# Mutating a nanobody against a cyanobacterial I42 protease inhibitor

The target is a protease inhibitor I42 family protein from Cyanophyceae.

Target sequence: MSEITLTQADNGRTIDIWVGDRLDVNLRENPTTGFQWGIDQNNDEVLRVEGAEYISPTTSPIGGAGQRTFTFIGQQSGTAELRLKLWREWQGESSVVERFTVTIQVHD

Starting nanobody, numbered sequentially rather than by an antibody scheme: EVQLVESGGGVVQPGGSLRLSCVASRISTMEPQRAWYRQTPGNQRDWLATIFYLDFMIYADSVKGRFTVSRDNAKNTVYLQMNSLRPEDTALYYCRDGVASYWGQGTLVTVSS

Every structure and effect described here is computed, and none is measured.

## Step 1

The binder mutations T50->K + Y53->T, both in CDR2, are predicted to be neutral. K50 keeps threonine's contact with target W90 and adds a hydrogen bond to target Q36 and a salt bridge to target E89. T53 lies against target P31 and Y54, where tyrosine covered P31 and T32.

The pose shifts, giving CDR1 backbone hydrogen bonds to target E50 and E53 but costing binder E31 its bonds to target Q36 and R68. Gains and losses plausibly cancel. The starting design remains the incumbent, the best so far.

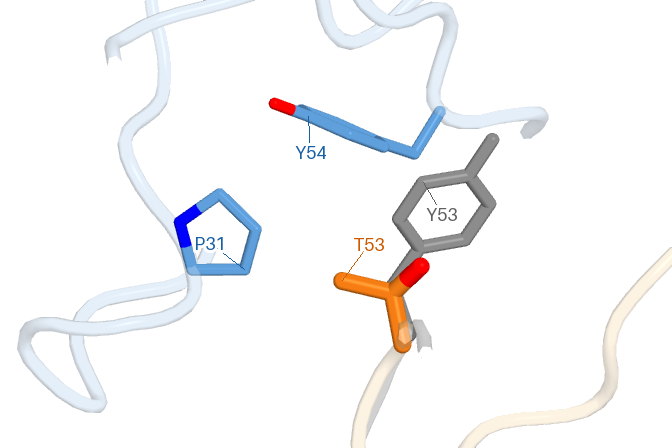
Y53->T near target P31 and Y54, with the old binder laid onto the new pose, the old side chain gray, the new one orange and target residues blue. These views use one predicted model apiece and draw its polar contacts as dashes; the text goes by what most predictions agree on, which may be fewer bonds.

## Step 2

With Q33->T + R96->G, predicted affinity falls sharply. In the incumbent, Q33 of CDR1 hydrogen-bonds to the backbone of target G34, and R96 of CDR3 forms a salt bridge with target E89. The mutant cannot be placed reliably, so its contacts are unknown. Glycine cannot pair with a charge and threonine may be too short to reach G34, so either could be responsible.

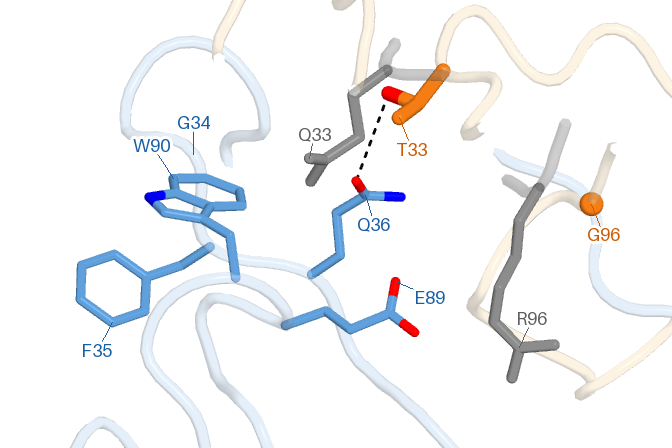
Q33->T + R96->G with target G34, Q36, E89 and W90.

## Step 3

T29->K + P32->M + V99->E is strongly disfavored by the calculation. Binder T29 only grazes the target, but P32 rests on target P31 and Y54, and V99 on target Q36, A52 and R68. No dependable pose emerges for the mutant. Burying a charge at position 99 is one possible cost, and losing proline's rigidity in CDR1 is another.

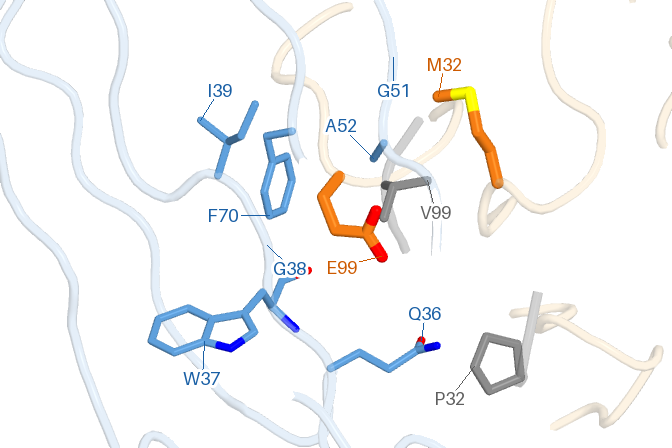
V99->E + P32->M with target Q36, I39, A52 and F70.

## Step 4

E31->F + P32->S + V99->T leaves predicted affinity about level, and the incumbent stays. F31 gives up the salt bridge to target R68 but contacts target Y54, while the small S32 loses proline's packing. T99 meets target R68 and F70 and forms a backbone hydrogen bond with target I39. Binder Q33 and Y37 each lose a hydrogen bond, so the result looks like an even trade.

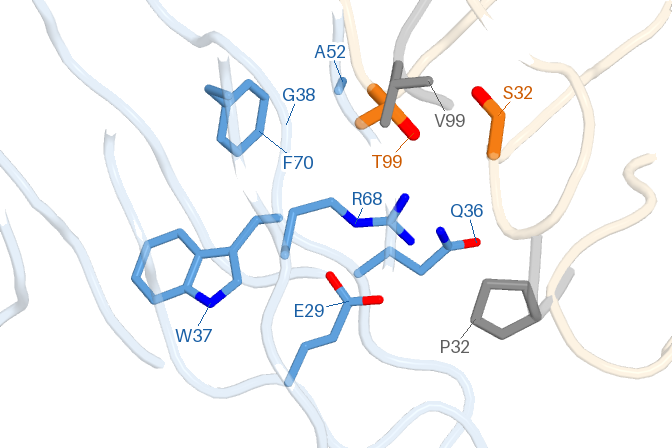
V99->T + P32->S with target Q36, A52, R68 and F70.

## Step 5

T29->N + Q33->L + V99->F is predicted to impair binding, and the mutant has no trustworthy pose. Leucine cannot reproduce the side-chain hydrogen bond from binder Q33 to target G34. Phenylalanine may also crowd the space that valine fills beside target Q36, A52 and R68.

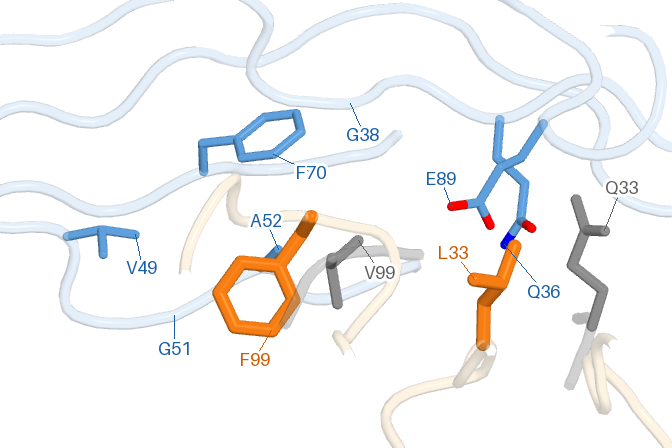
V99->F + Q33->L with target Q36, A52, F70 and E89.

## Step 6

G98->V, in CDR3, is predicted to improve binding. Glycine hardly engages the target, whereas valine presses against target E89. The pose shifts: binder E31 loses its bonds to target Q36 and R68, I27 reaches target G51, and S28 and T29 gain backbone hydrogen bonds to target E50 and E53.

The gain belongs to this single mutation, though it could reflect added packing, a stiffer loop or the repositioned CDR1. V98 is carried forward in the new incumbent.

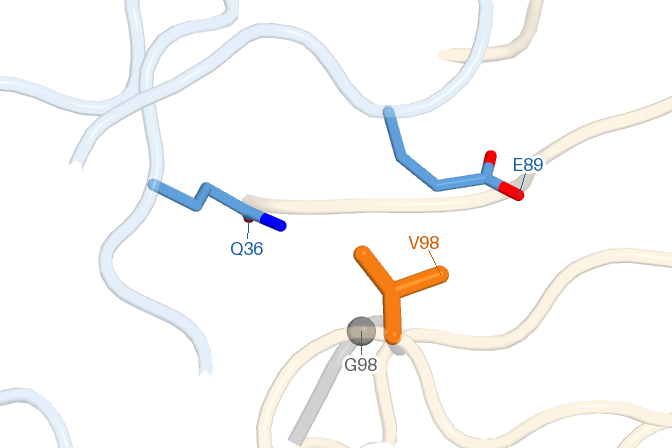
G98->V beside target Q36 and E89.

## Step 7

The Y53->Q + Y102->N mutant is predicted to bind far worse. In the incumbent, Y53 covers target P31, T32 and Y54, while Y102 hydrogen-bonds to target D44 and leans on target V49. The mutant's placement is uncertain. Replacing both rings with smaller amides probably removes useful nonpolar surface.

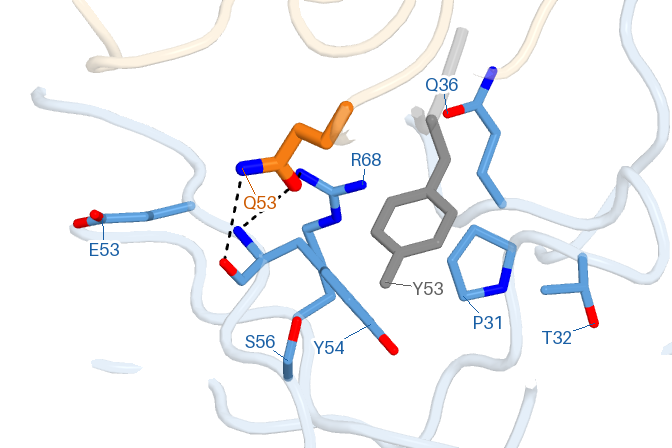
Y53->Q with target P31, T32 and Y54.

## Step 8

S28->K + Y53->L is predicted to be neutral and is not kept. K28 loses serine's hydrogen bonds to target E50 and E53, while L53 retains contact with target P31 and Y54 but not T32. As in step 1, position 53 appears to manage without an aromatic ring when it still meets those two residues.

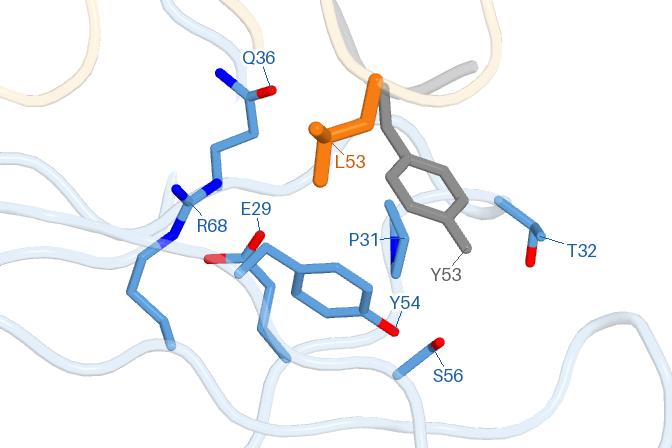
Y53->L with target P31, T32 and Y54.

## Step 9

Predicted affinity falls with I27->K + S28->A. Neither new residue holds a stable contact, so the packing against target G51 and serine's bonds to target E50 and E53 disappear. Binder T29, M30 and Q33 also lose hydrogen bonds. Since losing the S28 bonds is tolerated in step 8, the wider loosening of CDR1 is the likelier cause.

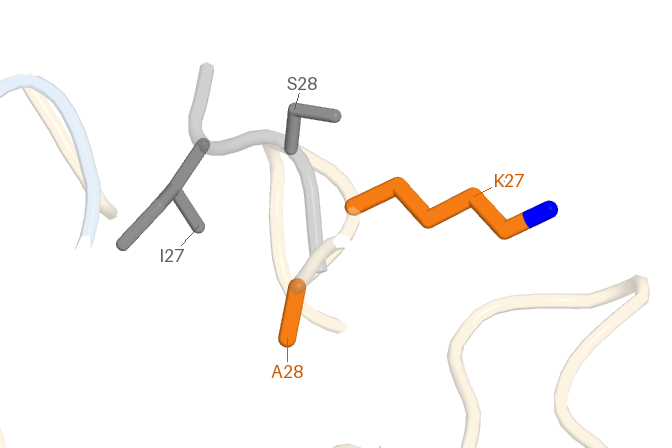
S28->A + I27->K, with the old binder laid onto the new pose and no target residue near enough to draw.

## Step 10

T29->Y makes no appreciable difference to predicted binding. The backbone hydrogen bond to target E53 gives way to packing against target A52, apparently an exchange of similar value. The incumbent keeps threonine.

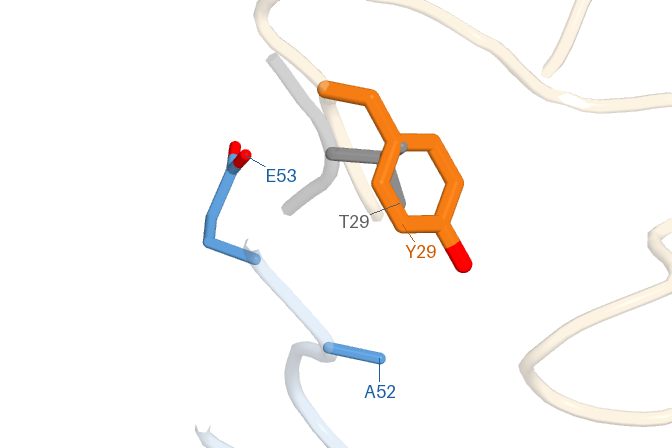
T29->Y beside target A52 and E53.

## Step 11

I27->F + S101->H is disfavored by the calculation. F27 spreads along the target strand from V49 to A52, where isoleucine met only G51. H101 preserves serine's packing and hydrogen bond with target I39, and binder T29 switches its hydrogen bonding from target E53 to A52. These contacts do not explain the decline, a reminder that more contact need not mean a better design.

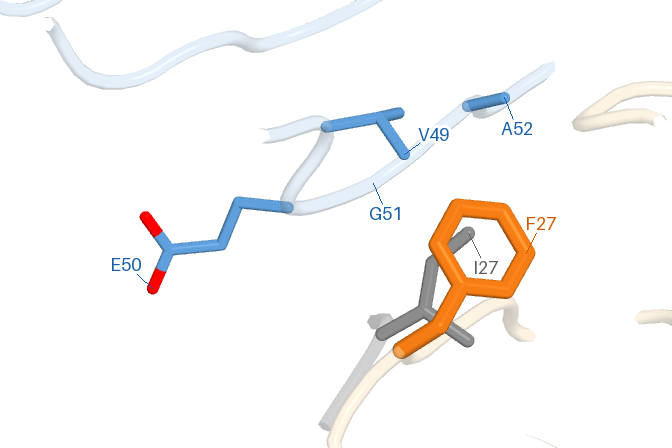
I27->F along target V49, E50, G51 and A52.

## Step 12

With A100->L + S101->N, predicted affinity rises sharply. Alanine only brushes target I39, but leucine reaches target F70, and N101 maintains the hydrogen bond to the I39 backbone. The gain comes despite lost bonds from binder S28 to target E50 and from Q33 to target R68.

Hydrophobic contact between leucine and the aromatic ring is a reasonable explanation, although neither mutation is tested alone. Both enter the incumbent.

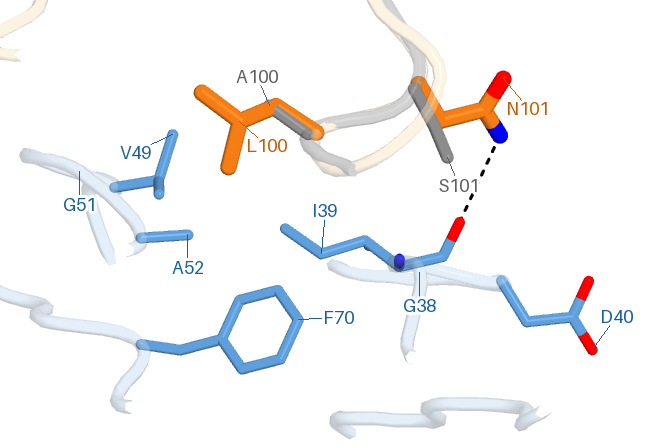
A100->L + S101->N with target I39, D40 and F70.

## Step 13

T50->S + R96->Q + Y102->P is predicted to be highly deleterious. S50 loses threonine's hydrogen bond to target E89 and its contact with target W90, and uncharged Q96 cannot sustain the E89 salt bridge. P102 abandons target D44 and V49. Binder F52 and Y53 shed some packing too, so the damage is probably spread across the interface.

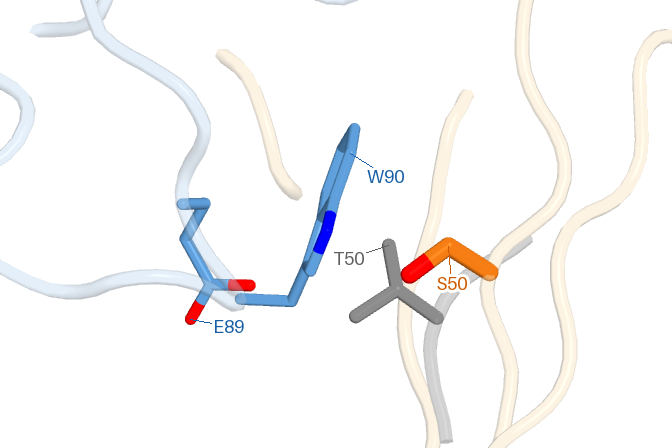
T50->S beside target E89 and W90.

## Step 14

I27->T + I58->K + V99->I is favored by the calculation and becomes the incumbent. I99 keeps the backbone bond to target I39 and the contact with F70, and now lies against target Q36 instead of R68. K58 still rests on target W90, presumably through its aliphatic stem.

T27 makes no lasting contact, but its neighbors S28 and T29 settle onto target A52, while binder Y102 loses its bond to target D44. A better fit at position 99 and a reseated CDR1 may both contribute.

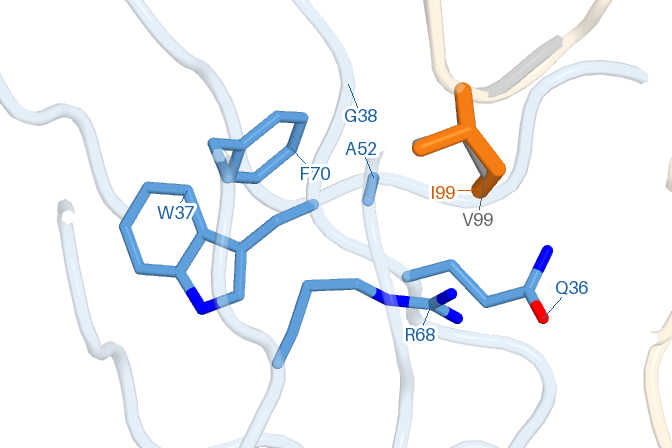
V99->I with target Q36, R68 and F70.

## Step 15

The E31->F + Q33->N + I99->T mutant is predicted to bind worse. F31 gains contacts with target Q36 and Y54 where glutamate had no stable partner. However, the shorter N33 loses the hydrogen bond to Q36, and T99 keeps target I39 and F70 but releases Q36, as does binder F52.

F31 and T99 are tolerated in step 4, in a different background. The cost here may therefore come from shortening Q33 or giving up isoleucine's larger surface.

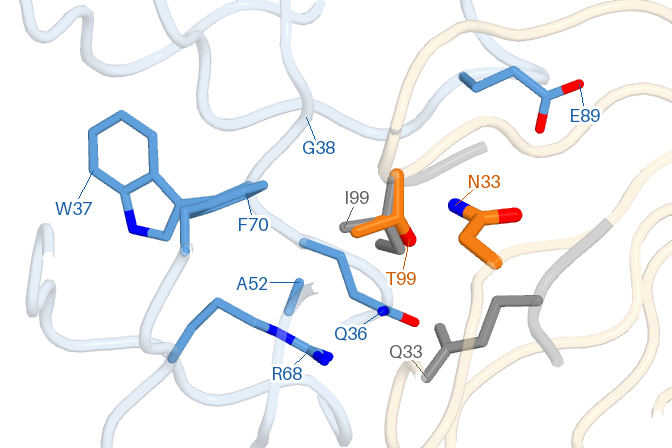
I99->T + Q33->N with target Q36, F70 and E89.

## Step 16

F52->Q + F56->S + N101->Y is predicted to impair binding severely. Q52 still meets target Q36 and W90 but loses G34, and binder T50 comes away from W90. S56 gives up only a glancing contact with target T32, while Y101 loses the hydrogen bond to the target I39 backbone. The missing ring at 52 and the missing bond at 101 are the likeliest causes.

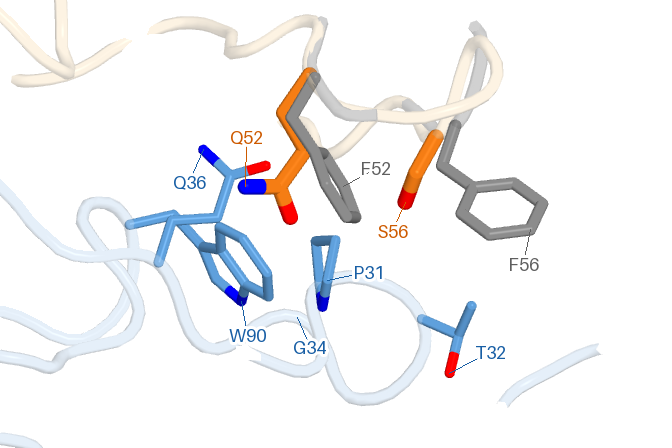
F52->Q + F56->S with target T32, G34, Q36 and W90.

## The resulting design

The best design is the incumbent from step 14, which carries I27->T + I58->K + G98->V + V99->I + A100->L + S101->N. It is predicted to bind far better than the start, and its interface is modelled with confidence.

Final sequence: EVQLVESGGGVVQPGGSLRLSCVASRTSTMEPQRAWYRQTPGNQRDWLATIFYLDFMKYADSVKGRFTVSRDNAKNTVYLQMNSLRPEDTALYYCRDVILNYWGQGTLVTVSS

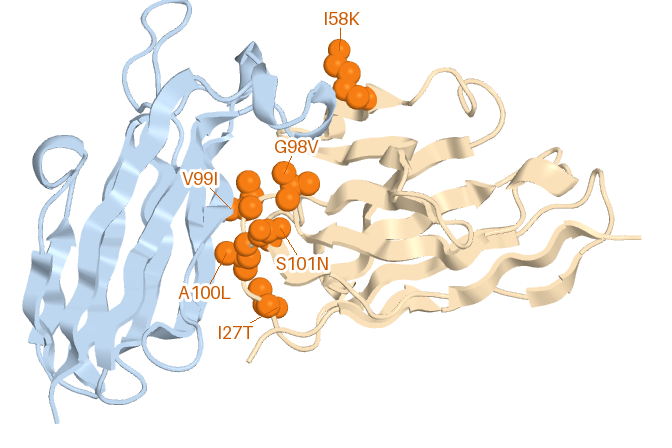
The final complex, with the target pale blue, the binder pale orange and the mutated side chains as orange spheres.

## What this target wants from a binder

The predictions favor an aliphatic stretch in CDR3: V98 against target E89, I99 against target Q36 and F70, and L100 against F70. A compact polar residue at 101 bonds to the target I39 backbone, and Y102 covers target V49. Of the retained mutations, only G98->V is shown to help on its own.

They also favor keeping target E89 and W90 surrounded. Binder R96 supplies the opposite charge to E89, and Y37 and T50 hydrogen-bond to it. Binder W47, T50, F52 and K58 offer nonpolar surface to W90. Nearby, binder Q33 has the reach to bond with target Q36, and position 53 suits a side chain that packs against target P31 and Y54.

The calculations disfavor combinations that remove R96, replace Q33, strip the ring from binder position 52 or 102, or put a charge or an aromatic ring at 99, though none of these changes is isolated. Early CDR1 forms its hydrogen bonds largely through its backbone, and larger side chains at positions 27 to 29 bring no predicted gain in the variants tried.